Scientist: Here is the starting minibinder: SDALTPAAKAAQEALKKRLKKAIKQSKKDMKNDPAKSQNPDYRARYKSLQELKKKIGEAKGLKEFHSLLFQLVQVPQ

Its target is a Streptomyces tetratricopeptide repeat protein: MAGDEAGAATAQTEVLADKLRVLGPDHPDTLLGRNNLAHWRGEAGDAAGAATAFAELLADQLRVLGPDHPDTLVTRYYLTYWRGQADGASGGVR

A model of the two together, with the target as the first chain:
Amino acid sequence: MAGDEAGAATAQTEVLADKLRVLGPDHPDTLLGRNNLAHWRGEAGDAAGAATAFAELLADQLRVLGPDHPDTLVTRYYLTYWRGQADGASGGVR
Amino acid sequence: SDALTPAAKAAQEALKKRLKKAIKQSKKDMKNDPAKSQNPDYRARYKSLQELKKKIGEAKGLKEFHSLLFQLVQVPQ
């Protein structure tokens, strides 16, 4: 059985493509889709990839939503979390 | 080691605010629309929002918080 996390990442990729097409790159629901994809990539074992995705998302949320928006704050937490996981897994610091 | 980091605490407070706002709006909608107040699905969703608010306030460590946080970001703004 393939891991549920990898399957979730695949499904979120498809959902995100639809959101980009229908809503555009700056719509809050599109940004949420990027959050969800990054989350499942990390849960599937790609902590470094998740951290990179959350860093990119954070930059866009700062521009679009601002620093005090709840989603921006959540992304700061997730970035810190996944950087820590990537560091623990490889012994490297990001 | 089990204490919330500053980033986690900031996210927790922001999501509690979002949940509080969603709960308040749901209450207002039910007051303004009797069909919603009589709809079991809408009432169950309202109860779920209140339960999530309680859970995030009680989270003790990063792992519990991480799991609950993902559920909370799905709550509509």
């Amino acid at each position: 059985m393939a891991g549920d996390e990898a399957g979730a990442a695949t499904a979120q990729t498809e959902v995100l493509a639809d959101k980009l097409r229908v809503l555009g790159p700056d719509h809050p629901d599109t940004l949420l889709g990027r959050n969800n994809l990054a989350h499942w990539r990390g849960e599937a074992g790609d902590a470094a990839g998740a951290a990179t995705a959350f860093a990119e998302l954070l930059a866009d949320q700062l521009r679009v939503l601002g620093p005090d928006h709840p989603d921006t704050l959540v992304t700061r937490y997730y970035l810190t979390y996944w950087r820590g996981q990537a560091d623990g897994a490889s012994g490297g610091v990001r | 080691s089990d204490a919330l980091t500053p980033a986690a605490k900031a996210a927790q407070e922001a999501l509690k605010k979002r949940l509080k706002k969603a709960i308040k709006q749901s209450k207002k909608d039910m007051k303004n629309d009797p069909a919603k107040s009589q709809n079991p699905d809408y009432r169950a969703r309202y109860k779920s929002l209140q339960e999530l608010k309680k859970k995030i306030g009680e989270a003790k460590g990063l792992k519990e918080f991480h799991s609950l946080l993902f559920q909370l970001v799905q709550v509509p703004q």

How does it sit?

Colleague: Binder helices 1 and 4 lie against a largely helical target surface featuring Val74, Tyr77 and Tyr78. All structures and binding effects here are computed, not measured. Each mutant is compared with the reference, the best design so far.

Scientist: Binder Ala14 touches target Pro70 and Leu73. Binder Phe70 meets target Asn36, His39 and Trp40, with a backbone hydrogen bond to Tyr78. True or false: A14L with F70P would cost binding.

Colleague: True, predicted binding falls sharply, and no reliable pose emerges. Proline could disrupt helix 4, but the mutations' effects can't be separated.

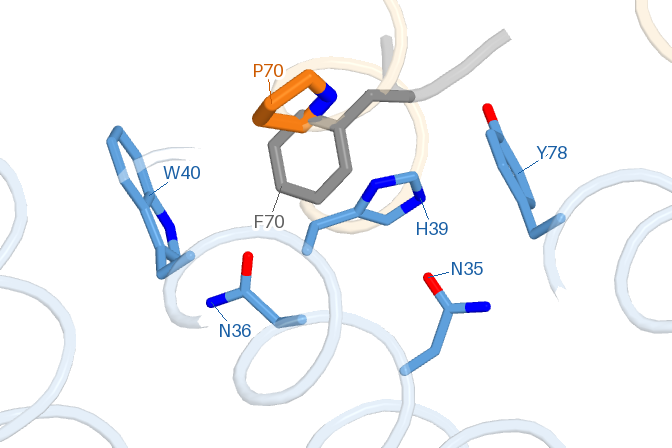
F70P near target Asn36, His39 and Trp40, with the old side chain gray, the new orange and target residues blue. Here and below, any dashes link polar atoms that lie close in one sampled model; the discussion ignores those that don't recur across predictions.

Scientist: Binder Val73 touches target Leu32 and Val74. Would V73F hurt binding?

Colleague: Yes, it's predicted to hurt badly. The pose becomes uncertain, perhaps because the ring needs too much room.

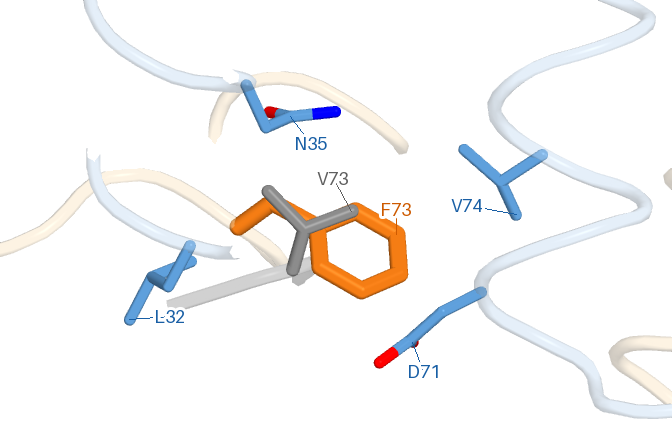
V73F near target Leu32 and Val74.

Scientist: Binder His66 hydrogen-bonds to target Glu43 and touches Tyr77, Tyr78, Tyr81 and Trp82. Binder Leu69 meets target Val74, Tyr77 and Tyr78. Explain what H66R with L69F does.

Colleague: It severely impairs predicted binding, leaving no dependable pose. Either larger side chain might crowd the tyrosines.

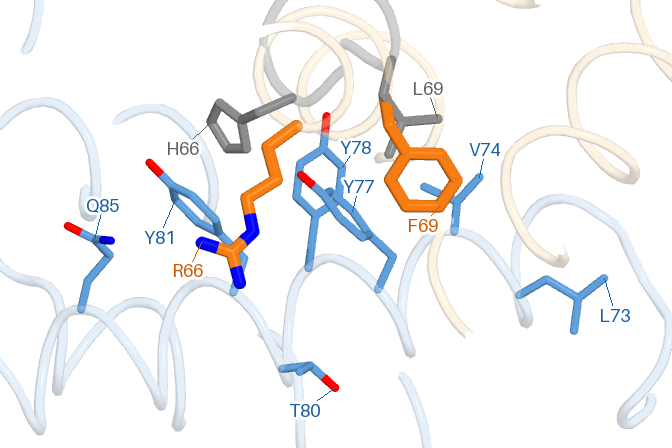
H66R and L69F near target Tyr77, Tyr78 and Tyr81.

Scientist: Gly57, in binder helix 3, has no steady target contact. True or false: G57P would cost binding.

Colleague: False, it gains predicted binding and becomes the reference. Proline makes no steady contact either, and binder Leu62 loses its backbone hydrogen bond to target Tyr77. The contacts don't explain the gain; backbone stiffening might.

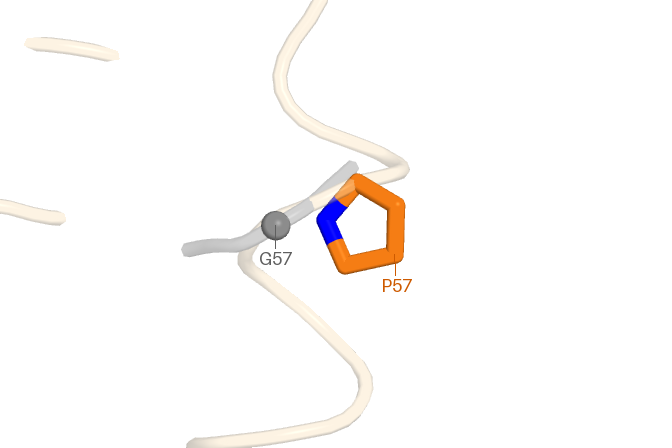
G57P, with no target residue close enough to draw.

Scientist: Would F70W hurt, replacing the binder ring beside target Asn36, His39 and Trp40?

Colleague: Yes, predicted binding weakens. Tryptophan keeps target His39, Trp40 and the backbone bond to Tyr78 but loses Asn36, while binder Val73 loses target Leu32. The bigger ring probably fits less well.

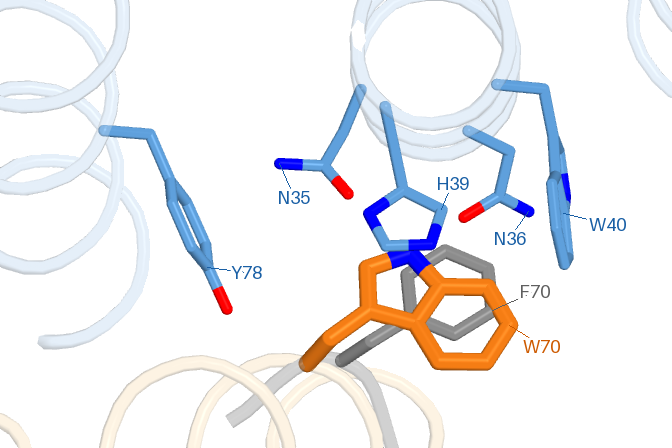
F70W near target Asn36, His39 and Trp40.

Scientist: Binder Ala8 rests against target Tyr77. Explain what A8F does.

Colleague: It greatly impairs predicted binding, with no trustworthy pose. Alanine presumably allows a close approach that phenylalanine blocks.

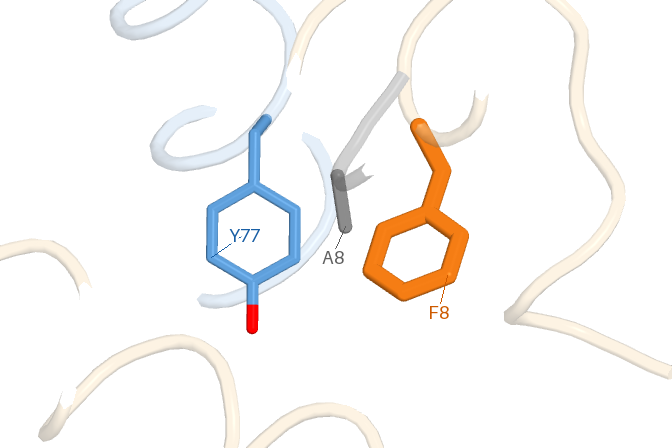
A8F beside target Tyr77.

Scientist: Binder His66 now sits among target Tyr77, Tyr78 and Tyr81, hydrogen-bonding to Tyr77 and, through backbone, Tyr78. True or false: H66I would cost binding.

Colleague: True, the predicted loss is large and the pose unresolved. Isoleucine lacks histidine's flat, polar ring, which may suit these tyrosines.

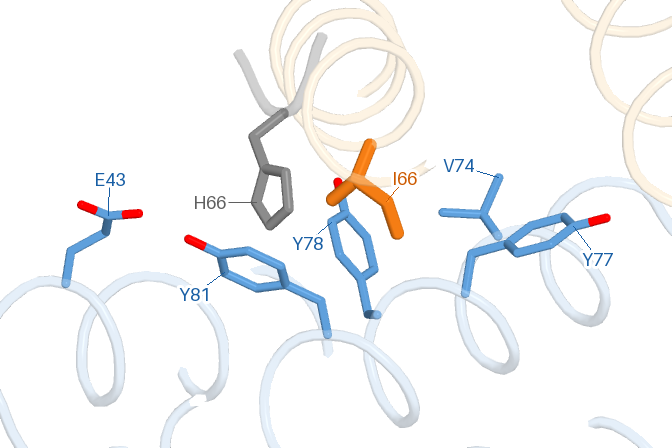
H66I among target Tyr77, Tyr78 and Tyr81.

Scientist: Binder Arg18 forms a salt bridge with target Asp71, and binder Gln74 hydrogen-bonds to target Asn36. Would R18M with Q74N hurt?

Colleague: No, it should help, actually, and both mutations enter the reference. Methionine meets target Leu73 and Val74, while asparagine keeps the hydrogen bond. The pose shifts, bringing binder Ala11 and Ala14 against target Tyr77. Nonpolar packing may compensate for the salt bridge, though neither mutation earns sole credit.

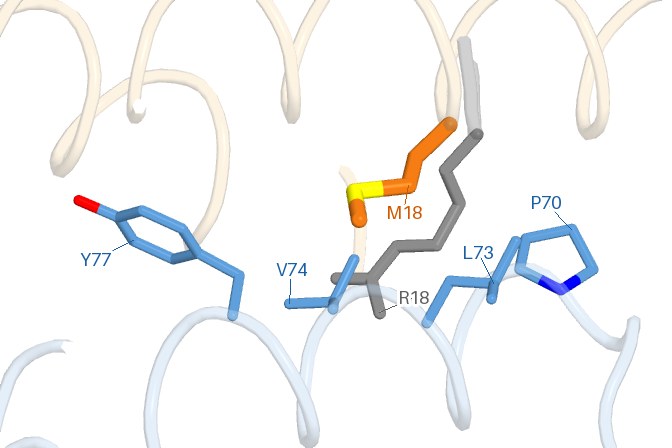
R18M near target Pro70, Leu73 and Val74.

Scientist: Explain what H66W does to the binder's histidine site among the target tyrosines.

Colleague: It drastically impairs predicted binding, and no clear pose forms. Aromaticity alone seems insufficient; histidine's size and hydrogen bonding may both matter.

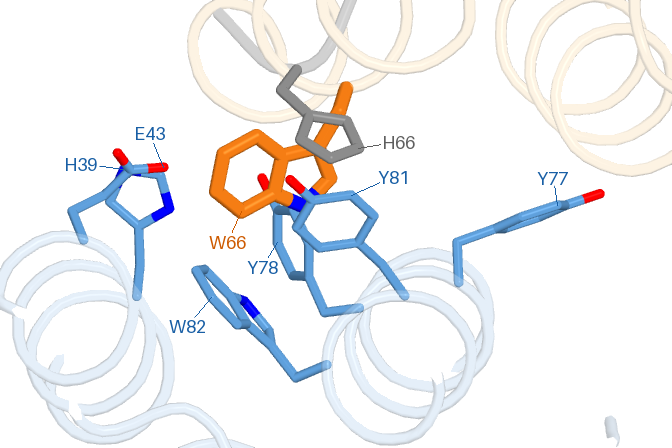
H66W near target Tyr77, Tyr78 and Tyr81.

Scientist: Binder Gln25 makes no lasting target contact. True or false: Q25D would cost binding.

Colleague: False, predicted binding is retained, and the reference stays. Aspartate only grazes target Pro70, probably too peripheral to matter.

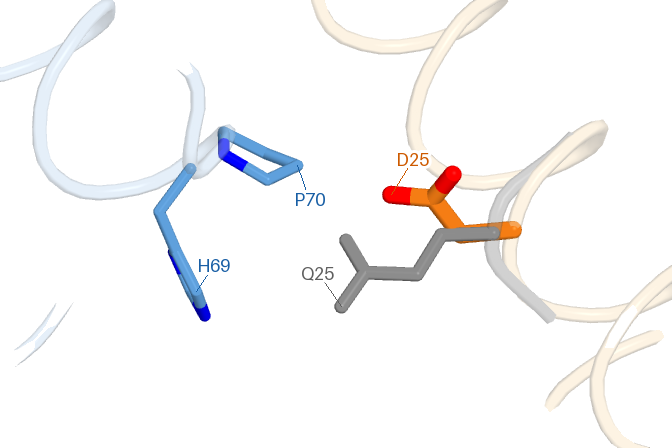
Q25D near target His69 and Pro70.

Scientist: Binder Ala22 touches target Pro70, and binder Asn74 hydrogen-bonds to target Asn36. Would A22N with N74L hurt?

Colleague: No, likely no real effect, so neither is kept. The pose shifts, with Asn22 brushing target Pro70 and Leu74 meeting target Leu32. New packing may offset the lost hydrogen bond.

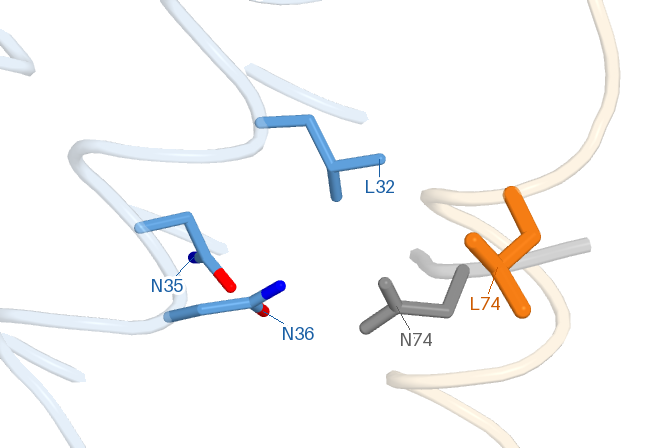
N74L near target Leu32 and Asn36.

Scientist: Binder Val73 now touches only target Val74. Explain what V73L does.

Colleague: It strongly impairs predicted binding, although leucine reaches target Leu32, Asn35 and Asp71 as well. As with phenylalanine, the extra bulk probably crowds the site, so more contact needn't mean better fit.

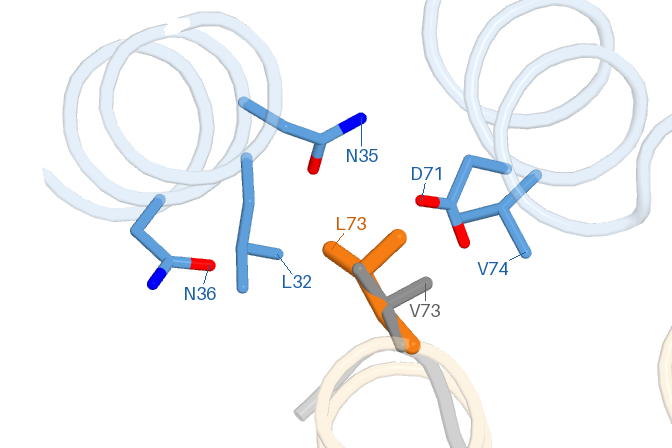
V73L near target Leu32, Asn35, Asp71 and Val74.

Scientist: Binder Ala14 now touches target Tyr77, to which binder His66 hydrogen-bonds. True or false: A14M with H66I would cost binding.

Colleague: True, much predicted binding is lost. Methionine meets target Leu73 and Tyr77; isoleucine touches the tyrosines without histidine's hydrogen bonds. H66I already fared poorly alone, so it may be responsible, and methionine doesn't rescue it.

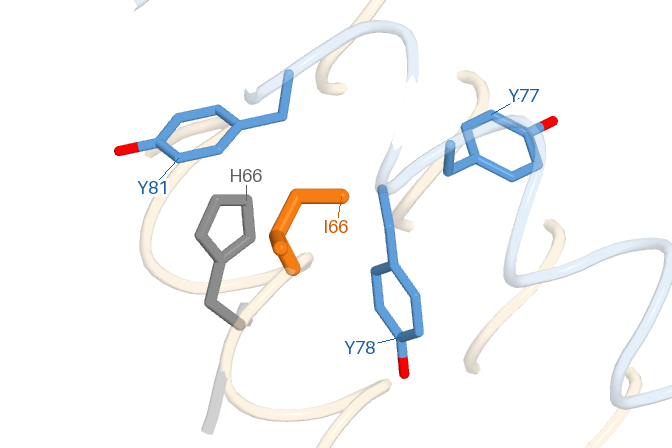
H66I against target Tyr77, Tyr78 and Tyr81.

Scientist: Binder Ala14 borders target Tyr77, and binder Leu69 meets target Val74, Tyr77 and Tyr78. Would A14R with L69P hurt?

Colleague: Yes, it's predicted to hurt greatly, with no credible pose. Arginine could crowd the interface, or proline could distort helix 4.

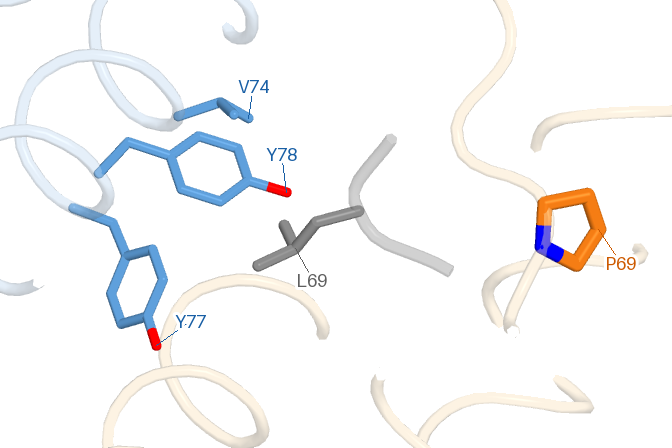
L69P near target Val74, Tyr77 and Tyr78.

Scientist: Explain what L69P does alone, removing that leucine from the same patch.

Colleague: It impairs predicted binding severely, again without a settled pose, so this mutation is damaging enough by itself. Proline likely sacrifices both leucine's packing and a helical hydrogen bond.

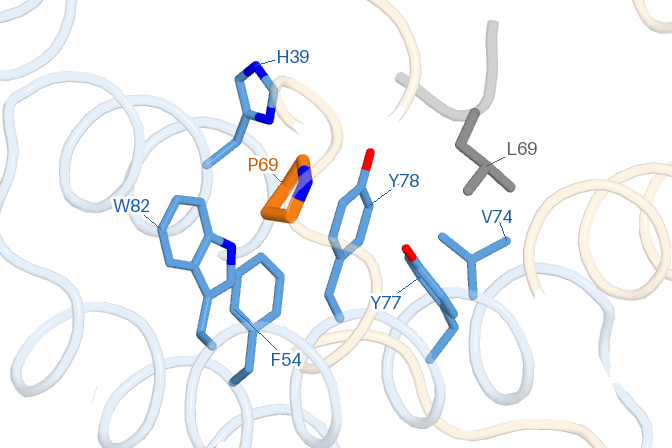
L69P alone, near target Val74, Tyr77 and Tyr78.

Scientist: True or false: L69W, at that same valine and tyrosine patch, would cost binding.

Colleague: True, predicted binding drops steeply and the pose is unreliable. The site apparently needs leucine's shape as well as its hydrophobicity.

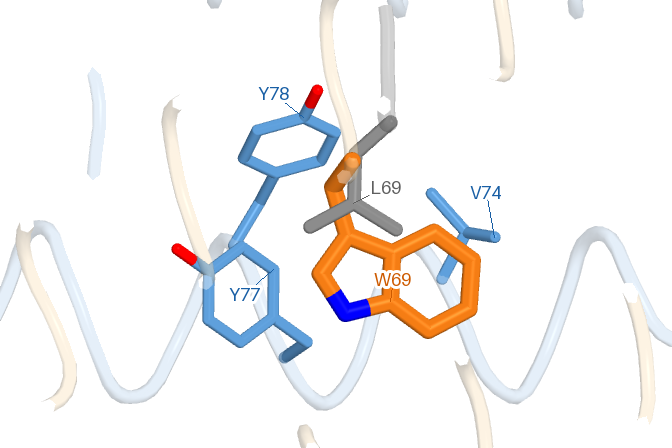
L69W near target Val74, Tyr77 and Tyr78.

Scientist: Binder Met18 touches target Leu73 and Val74. Would M18Q hurt?

Colleague: No, it should help, and it joins the reference. Glutamine meets target Asp68 and Leu73. The pose shifts, bringing binder Ala7 and Ala8 against target Tyr77, and binder Leu15 against target Pro70. A neutral polar tip may suit this boundary between acidic and nonpolar residues.

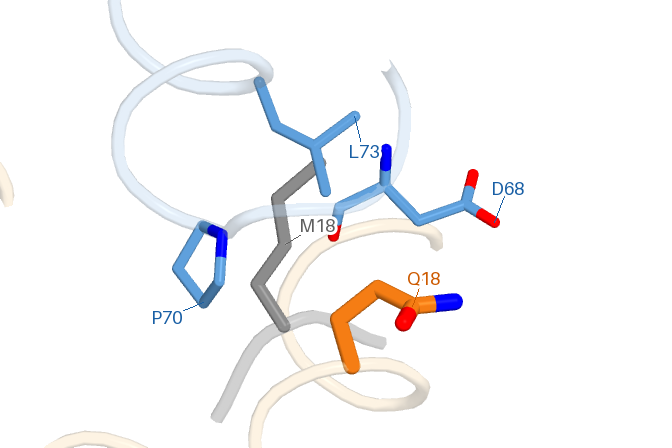
M18Q near target Asp68, Pro70 and Leu73.

Scientist: Binder Ala7 touches target Tyr77. Explain what A7L does.

Colleague: It leaves predicted binding about unchanged and isn't kept. Leucine also reaches target Thr80 and Tyr81, so there seems to be room here but little to gain.

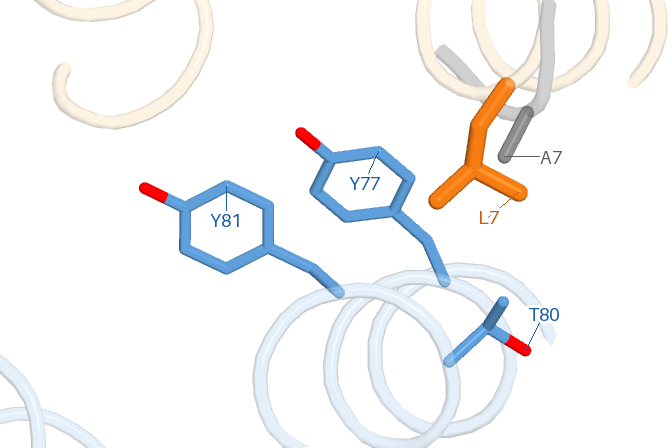
A7L near target Tyr77, Thr80 and Tyr81.

Scientist: Which design comes out best?

Colleague: The one carrying G57P, Q74N and glutamine at position 18, predicted to bind far better than the start, with a confident interface: SDALTPAAKAAQEALKKQLKKAIKQSKKDMKNDPAKSQNPDYRARYKSLQELKKKIPEAKGLKEFHSLLFQLVNVPQ

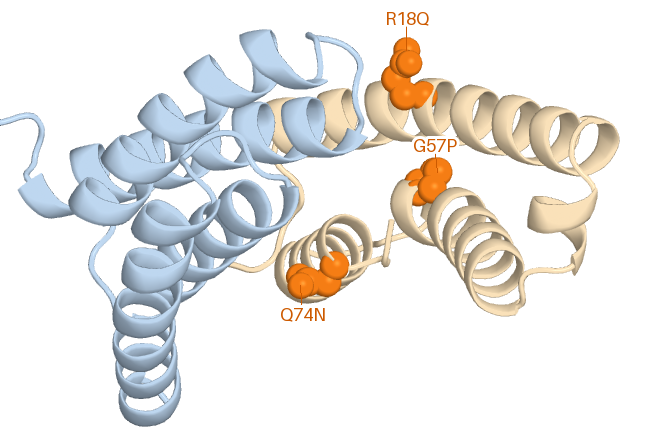
The final complex, with the target pale blue, the binder pale orange and side chains differing from the start as orange spheres.

Scientist: So what does this target want?

Colleague: The predictions favor a closely fitted helix 4: binder His66 hydrogen-bonding among the target tyrosines, Leu69 against target Val74, Tyr77 and Tyr78, Phe70 against target Asn36, His39 and Trp40, and compact Val73 beside target Asn35 and Val74. Binder Asn74 hydrogen-bonds to target Asn36, though that bond seems replaceable.

In helix 1, they favor small Ala8 facing target Tyr77 and neutral Gln18 beside target Asp68 and Leu73, with binder Leu15 covering target Pro70, Leu73 and Val74. Binder positions 7, 22 and 25 appear tolerant. Proline is favored at binder position 57, away from the interface, but disfavored in helix 4. Avoid replacing His66 or adding bulk at binder positions 8, 69, 70 and 73.